# Nanobody variants against a cyclic-phosphate processing receiver domain

The binder, a nanobody, covers a helix face and the neighbouring strand and loops of a cyclic-phosphate processing Receiver domain-containing protein. All structures and outcomes here come from computational prediction, with no assay behind them.

Target sequence: MINVYLDDIRPCPRGFVAARSAEECLLLLTECEVDILSLDYELGFGQPNGLAVVHGLIAANKYPKRIFVHSSSMLGRANMVRDLRAANPAGVEVHDGPMPPSVLREAAEERRDA

Starting binder: EVQLLESGGGEVQPGGSLRLSCAASGFTISSSWMSWYRQAPGKQREWVSTISLEGSTMYAESVKGRFTISRDNAKNTLYLQMSSLRAEDTAVYYCAKPRSGGSLFSASDQAYWGQGTLVTVKP

This is the structural model for those sequences.
């Protein structure tokens, strides 16, 4: 399994693979088995935002095991979490917020990056 | 020192096939994501294909179904099997290794490149 960090600007945490756009993120989610997905909402001016990833997950009915939303956009975060929880995917953790230090340490120890 | 060396390019007729190789040294190829990129004359480098540490493969839409990325861990070598080649596949092909924490799909996030191997598909 891999861990995916969706952010157009920030370097991703140790143990993660960066996705810089919704399209890149959805390609990883489609082609790889993903444990942790951490989503940003705003992905650059004129670009699809993180909600596009949420809708792609729901449409494909294929989910990472754990989803975090690290966006500072209150409305974007609320919309992403709302839609994920309404879909209620079995066995999937949906967290309304960024990864806590314990999850970051777990991912860093697994060394799932390139 | 990480080094990547591409080979196997050449001229081919439309519909033909080629296999590109990328010999890696200075690291173990199976411990890294590895990608192929290409650059057509007058264009930016564009992502073609990626293979994960675990062997999962991804392809740009323009090559899906025609190109196959693979590796031989014993030879520390990455491959791109190209078939059903078209004129628009004419480009210099590069293998690449990403920087830690970089995107696999952005040329600016690749830390190491080979020198490239030219593939020409005759019109």
């Amino acid at each position: 399994m891999i861990n995916v960090y969706l952010d157009d600007i920030r370097p991703c945490p140790r143990g993660f693979v960066a996705a810089r756009s919704a399209e890149e993120c959805l390609l990883l989610l489609t082609e790889c088995e993903v444990d942790i997905l951490s989503l940003d909402y705003e992905l650059g001016f004129g670009q699809p935002n993180g909600l596009a990833v949420v809708h792609g997950l729901i449409a494909a009915n294929k989910y990472p095991k754990r989803i975090f939303v690290h966006s500072s956009s209150m409305l974007g975060r609320a919309n992403m979490v709302r839609d994920l929880r309404a879909a209620n995917p079995a066995g999937v953790e949906v967290h309304d917020g960024p990864m806590p230090p314990s999850v970051l340490r777990e991912a860093a120890e697994e060394r799932r990056d390139a | 020192e990480v080094q990547l060396l591409e080979s196997g390019g050449g001229e081919v007729q439309p519909g033909g096939s080629l296999r590109l190789s990328c010999a890696a040294s200075g690291f173990t190829i199976s411990s890294s994501w590895m990608s192929w990129y290409r650059q057509a004359p007058g264009k930016q480098r564009e992502w073609v294909s990626t293979i994960s540490l675990e062997g999962s493969t991804m392809y740009a839409e323009s090559v899906k179904g025609r190109f196959t990325i693979s590796r031989d861990n014993a030879k520390n070598t990455l491959y791109l099997q190209m078939s059903s080649l078209r004129a628009e596949d004419t480009a210099v092909y590069y293998c690449a290794k990403p920087r830690s924490g970089g995107s696999l799909f952005s040329a600016s996030d690749q830390a190491y490149w080979g020198q490239g191997t030219l593939v020409t598909v005759k019109p």

Numbering is sequential along each chain and follows no antibody scheme. The target helix presents Leu27 and Leu28 between Glu24 and Glu31, the strand supplies Val17 and Ala18, and loops add Met1, Ile2, Arg20 and Cys32. Each variant is made from and compared with the template, the best design so far.

## L104I

With L104I installed, the binder is predicted to be about equivalent to the starting design, which remains the template. In CDR3, Leu104 rests against target Val17, whereas Ile104 only grazes target Leu28 and Ala114. Binder Met58 also loses contact with target Leu28. The Val17 contact from this position appears dispensable.

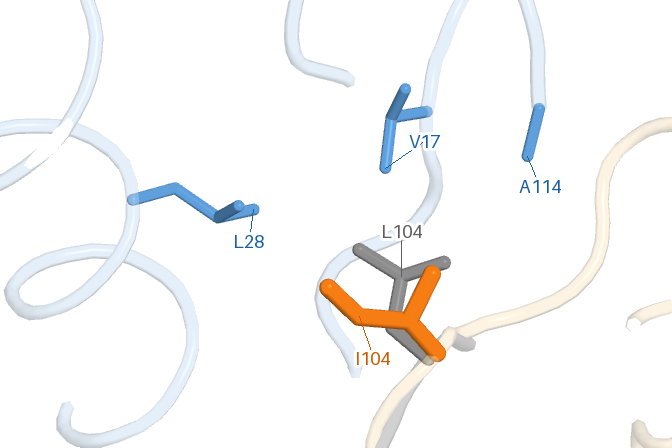
L104I beside target Val17, Leu28 and Ala114, with the old side chain gray, the new one orange and target residues blue. Here and below, any dashes link polar atoms that lie close in one sampled model; some don't hold up in repeat predictions, and the text doesn't count them.

## M58L and F105R

Given M58L and F105R, the variant is expected to fall far short of the template in binding. Met58 in CDR2 covers target Leu27, Leu28 and Glu31, while Phe105 in CDR3 covers target Glu24, Leu27 and Leu28. The variant cannot be placed reliably. Burying a charged arginine against leucines is a plausible cost, but the mutations are not separated.

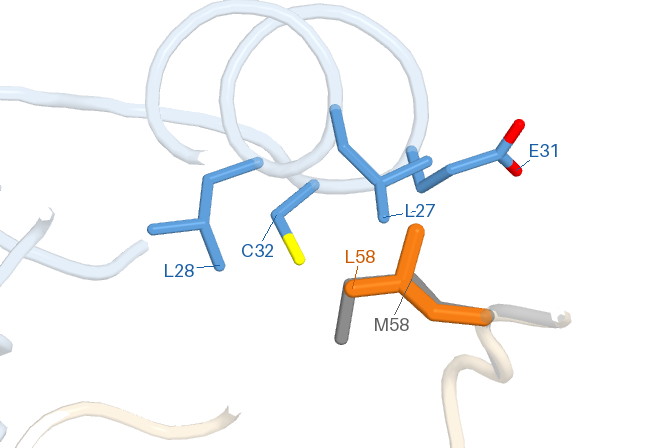
M58L near target Leu27, Leu28, Glu31 and Cys32, with the variant overlaid on the earlier pose.

## L53N and L104I

Predicted binding strength for the L53N and L104I variant is higher than for the template. Leu53 in CDR2 brushes target Asp113, while Asn53 has no stable partner. Ile104 again trades target Val17 for marginal contacts. Since L104I alone is neutral, L53N probably supplies the gain, perhaps because a polar residue suits an exposed site, although no new contact explains it. Both mutations enter the template.

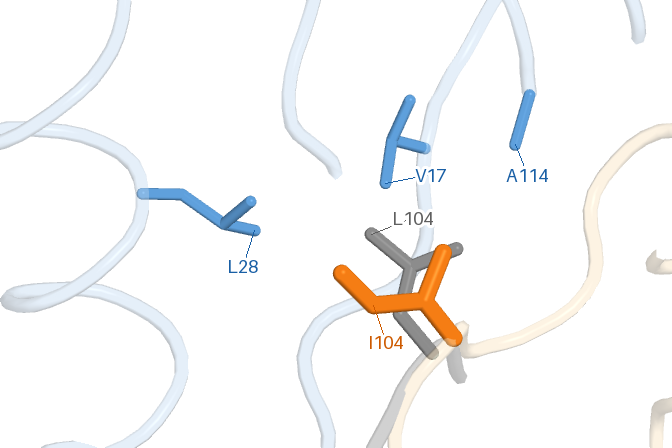
L104I beside target Val17, Leu28 and Ala114.

## W33I and M58L

With W33I and M58L installed, the binder is predicted to be far inferior, and its placement is uncertain. Trp33 in CDR1 spans target Ile2, Val17, Leu28 and Ala114, while binder Met58 lies on the helix. Isoleucine may be too small to replace the broad indole ring, though either mutation could contribute.

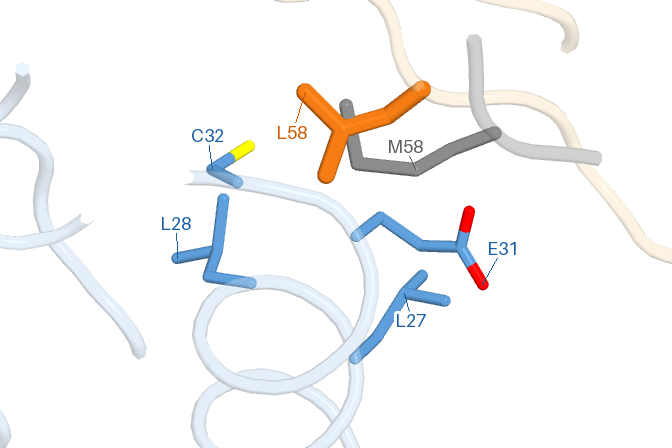
M58L near target Leu27, Leu28, Glu31 and Cys32.

## R99L and F105I

Given R99L and F105I, the variant is expected to bind far less well than the template. Leu99 in CDR3 removes a positive charge near target Arg20 but makes no lasting contact. Binder Ile105 keeps target Glu24 and loses Leu27 and Leu28. Binder Trp33 and Pro98 also leave target Ala114, and binder Ser100 loses its hydrogen bond to target Asp113. Uncovering the leucines may outweigh any relief of repulsion.

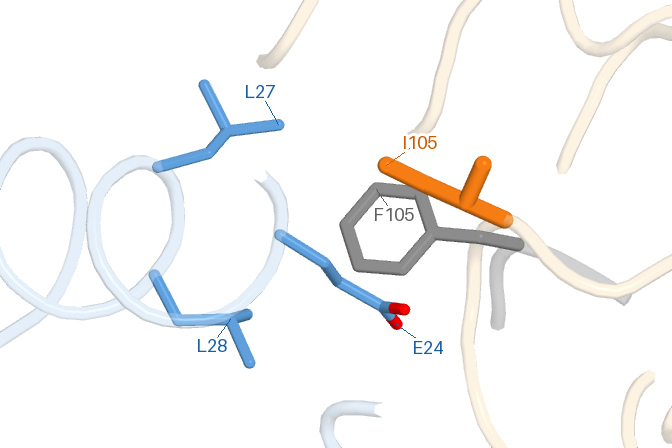
F105I beside target Glu24, Leu27 and Leu28.

## F105L

Modelled binding strength for the F105L variant is far lower than for the template. The ring that lies across target Glu24, Leu27 and Leu28 is gone, and no dependable binding geometry emerges. This single mutation suggests that hydrophobicity is insufficient here and that the size and flat shape of phenylalanine matter.

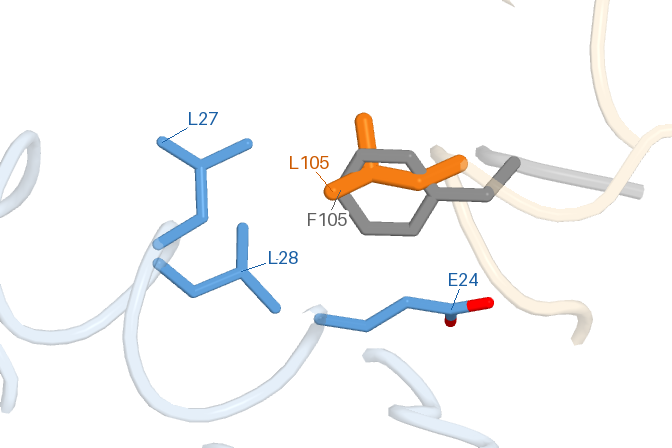
F105L beside target Glu24, Leu27 and Leu28.

## R99E

With R99E installed, the binder is predicted to roughly match the template, which keeps Arg99. Reversing the charge removes the potential repulsion with target Arg20, but Glu99 forms no salt bridge and only skims target Ala114. Binder Met58 also loses target Leu28. The charge at position 99 seems to matter little.

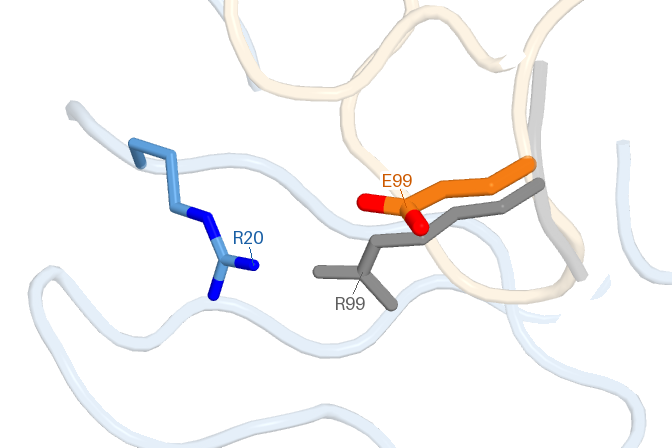
R99E near target Arg20.

## S56G and I104V

Given S56G and I104V, the variant is expected to fall short of the template in binding. Ser56 in CDR2 hydrogen-bonds to the backbone of target Glu31, which glycine, lacking a hydroxyl, hardly reaches. The shorter binder Val104 gives up the light contacts with target Leu28 and Ala114. Either loss could account for the decline.

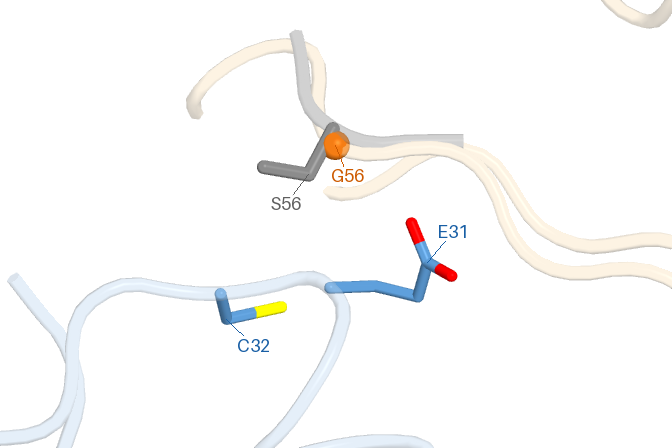
S56G beside target Glu31 and Cys32.

## R99G and D109W

Computed binding strength for the R99G and D109W variant is far below the template's. Asp109 in CDR3 forms a salt bridge with target Arg20; tryptophan lies against that arginine but cannot balance its charge. Binder Gly99 has no stable contact, Trp33 and Pro98 lose target Ala114, and binder Met58 loses target Leu28. The missing ion pair and a looser loop are both possible causes.

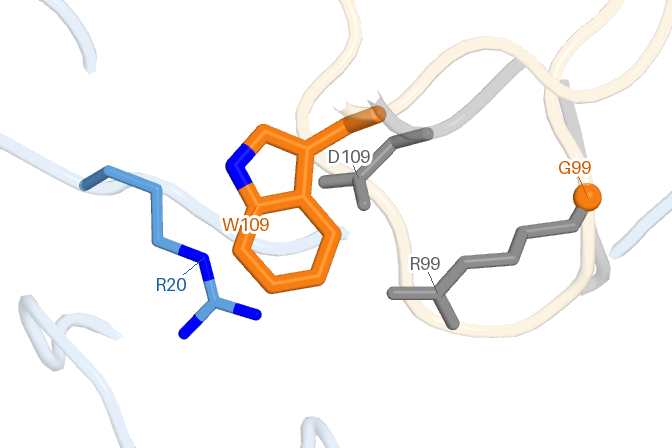
D109W and R99G near target Arg20.

## I29V and M58L

With I29V and M58L installed, the binder is predicted to be superior, and it becomes the template. Position 29 in CDR1 has no persistent target contact before or after. Binder Leu58 covers target Leu27, Leu28 and Glu31 as methionine does, and binder Ser56 gains contact with target Cys32. The gain cannot be assigned to either mutation. Leucine is tolerated here, however, which points to F105R and W33I as the likelier liabilities in the earlier M58L pairs.

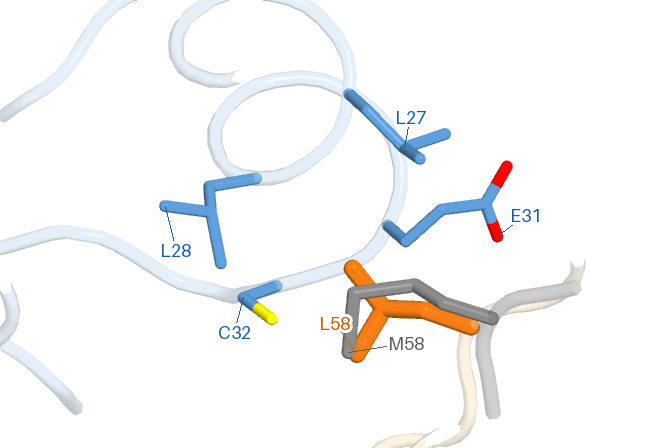
M58L near target Leu27, Leu28, Glu31 and Cys32.

## L58F and S106G

Given L58F and S106G, the variant is expected to trail the template by a wide margin, with no reliable placement. Binder Leu58 fits against the target helix, and Ser106 in CDR3 lightly meets target Arg20 and Glu24. A phenyl ring may crowd the helix, or glycine may loosen the loop next to binder Phe105.

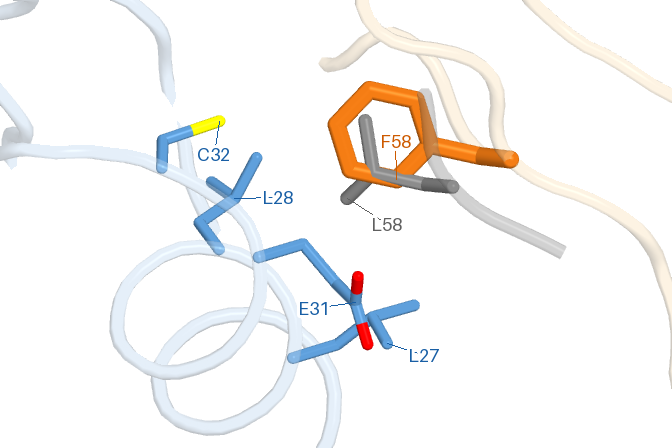
L58F near target Leu27, Leu28, Glu31 and Cys32.

## W33I and R99G

Predicted binding strength for the W33I and R99G variant is far lower than for the template, and the complex is poorly defined. The mutations remove the indole covering target Ile2, Val17, Leu28 and Ala114, along with the charge near target Arg20. A second large loss involving W33I suggests a need for tryptophan, without isolating it.

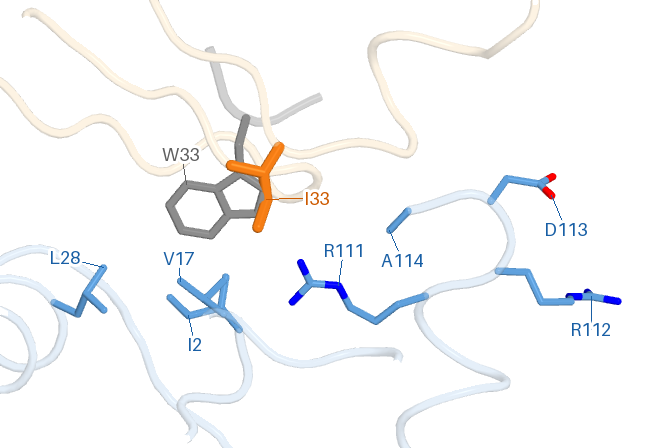
W33I with target Ile2, Val17, Leu28 and Arg111 through Ala114.

## R99G and D109S

With R99G and D109S installed, the binder is predicted to be much weaker. Neither new residue holds a target contact, so the salt bridge to target Arg20 disappears. The binder shifts, and its Ser103 leaves target Ala18. Because serine is small, bulk alone is unlikely to explain the losses involving position 109, although R99G accompanies both.

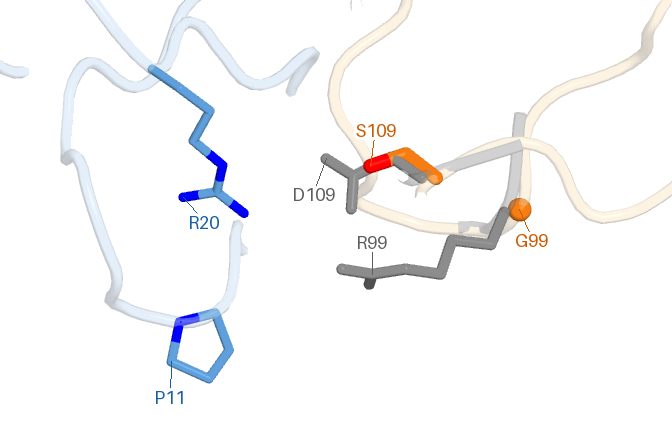
R99G and D109S near target Pro11 and Arg20.

## E54Q and D109I

Given E54Q and D109I, the variant is expected to fall far behind the template in binding. Glu54 in CDR2 rests on target Met1, hydrogen-bonds to its backbone and pairs with target Arg112; neutral Gln54 only brushes target Met1 and Ile2. Binder Ile109 loses the bridge to target Arg20, and binder Arg99 no longer sits close to that arginine. Binder Ser56 gains a hydrogen bond to the backbone of target Glu31, apparently too little to offset the lost ion pairs.

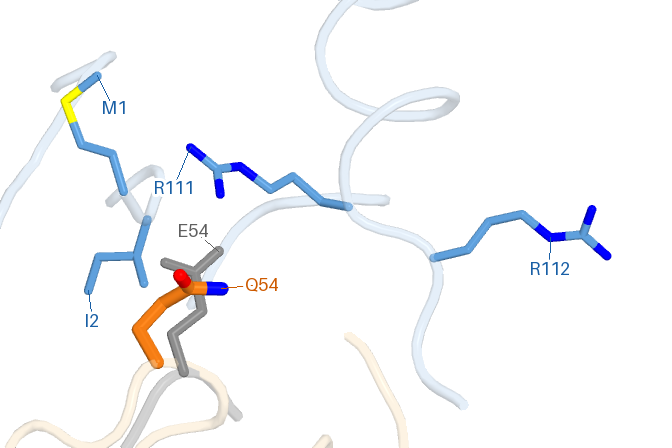
E54Q near target Met1, Ile2, Arg111 and Arg112.

## G101R and S103D

Modelled binding strength for the G101R and S103D variant is lower than for the template. In CDR3, Gly101 makes only glancing contacts, whereas Arg101 hydrogen-bonds to the backbone of target Gly15 and lies against the like-charged target Arg112. Binder Asp103 stays on target Ala18 but swaps serine's hydrogen bond with target Glu24 for a salt bridge with Arg20.

Binder Gly102 and Ile104 gain contacts with the target strand, while binder Trp33, Glu54 and Ser56 lose packing against target Leu28, Met1 and Cys32, respectively. Repulsion and disturbed packing may cost more than the new bonds return.

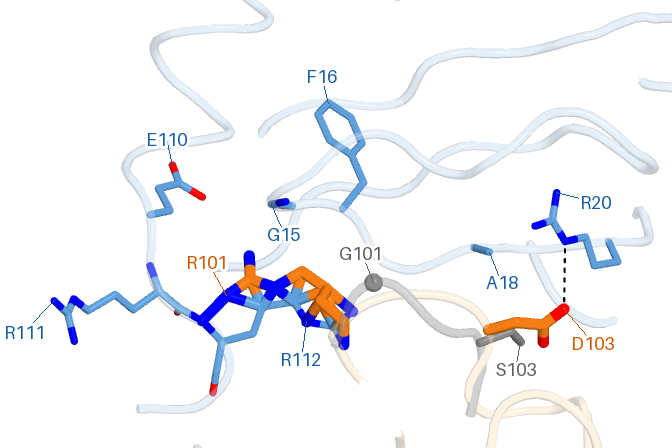
G101R and S103D near target Gly15, Ala18, Arg20 and Arg112, with the old binder overlaid on the new pose.

## F105Y

With F105Y installed, the binder is predicted to be far inferior and has no well-defined position on the target. Tyrosine adds only a hydroxyl to the ring that meets target Glu24, Leu27 and Leu28. The site probably lacks either the room or a hydrogen-bond partner for it.

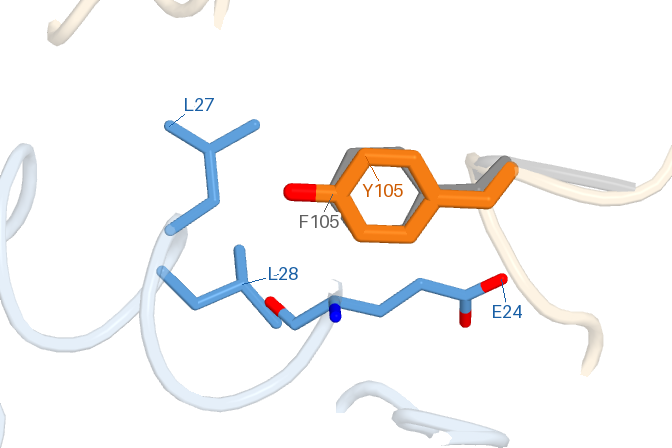
F105Y beside target Glu24, Leu27 and Leu28, with the variant overlaid on the earlier pose.

## L58W and G102I

Given L58W and G102I, the variant is expected to bind far more weakly than the template, and its placement is unreliable. Tryptophan may overfill the space binder Leu58 occupies on the helix, consistent with the L58F pair. Equally, isoleucine may obstruct CDR3 where Gly102 skirts target Val17, Ala18 and Arg20.

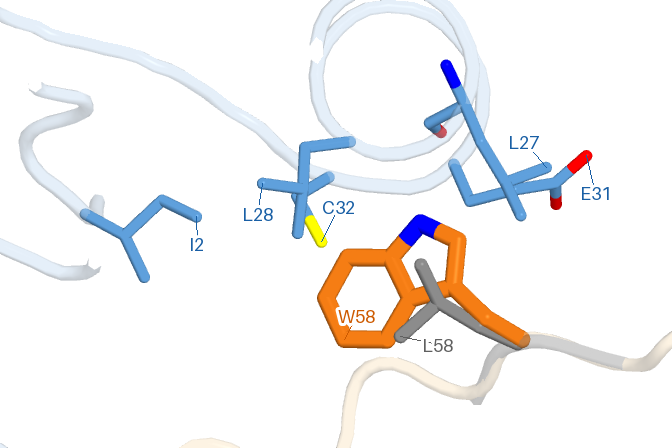
L58W near target Ile2, Leu27, Leu28, Glu31 and Cys32, with the variant overlaid on the earlier pose.

## P98L

Predicted binding strength for the P98L variant is higher than for the template, and the mutation is kept. Pro98 in CDR3 sits against target Ala114, whereas Leu98 just reaches target Val17. Binder Gly102 gains a backbone-to-backbone hydrogen bond with target Ala18. Removing proline's constraint may let the loop settle against the target strand.

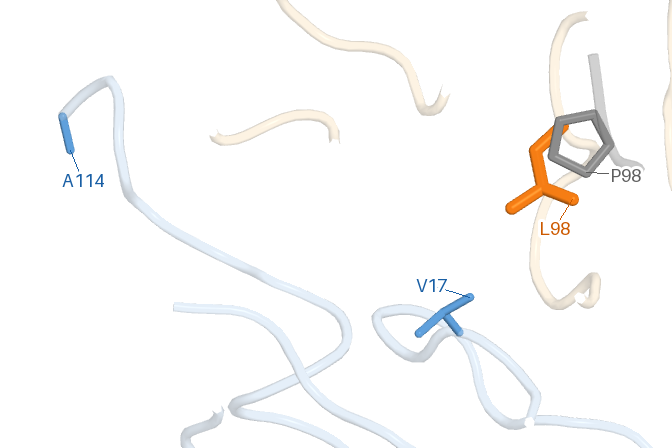
P98L near target Val17 and Ala114.

## The highest-ranked design

The best variant carries I29V, L53N, M58L, P98L and L104I, and is predicted to bind far better than the starting design, with a confidently modelled interface.

Final binder: EVQLLESGGGEVQPGGSLRLSCAASGFTVSSSWMSWYRQAPGKQREWVSTISNEGSTLYAESVKGRFTISRDNAKNTLYLQMSSLRAEDTAVYYCAKLRSGGSIFSASDQAYWGQGTLVTVKP

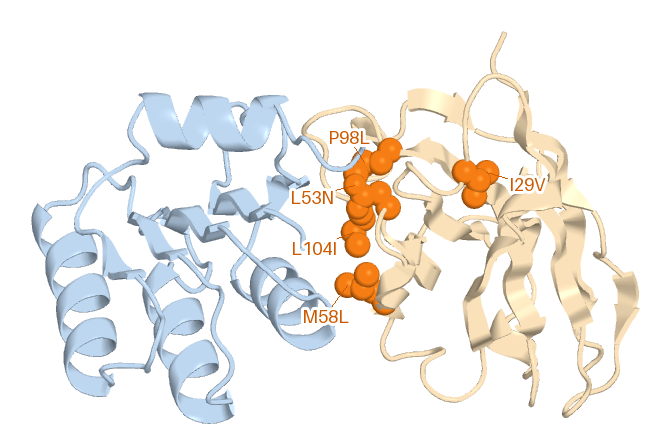
The final complex, with the target pale blue, the binder pale orange and side chains that differ from the start as orange spheres.

## What the target wants from a binder

The predictions favor closely fitted hydrophobic cover for target Leu27 and Leu28. The clearest preference is phenylalanine at binder position 105, where leucine and tyrosine each cause a large loss. Paired mutations suggest keeping the broad Trp33 over target Ile2, Val17 and Leu28, and an aliphatic residue such as leucine at binder position 58. Framework Trp47 also covers target Leu27 but is untested.

Around this core, the favored binder pairs Asp109 with target Arg20; every variant replacing it fares far worse, though each carries a second mutation. Binder Glu54 and Ser103 hydrogen-bond to target Met1 and Glu24, binder Ser56 meets target Cys32, and binder Gly102 bonds to the target strand. Leucine at binder position 98 and probably asparagine at 53 help despite little direct contact.

The predictions argue against reshaping Phe105 and, less directly, against shrinking Trp33, placing aromatics at position 58, removing the acid at 109 or introducing glycine at 56, 99 or 106. Reversing the charge at 99 brings no clear benefit, and extra charged contacts from CDR3 appear unhelpful when existing packing is lost.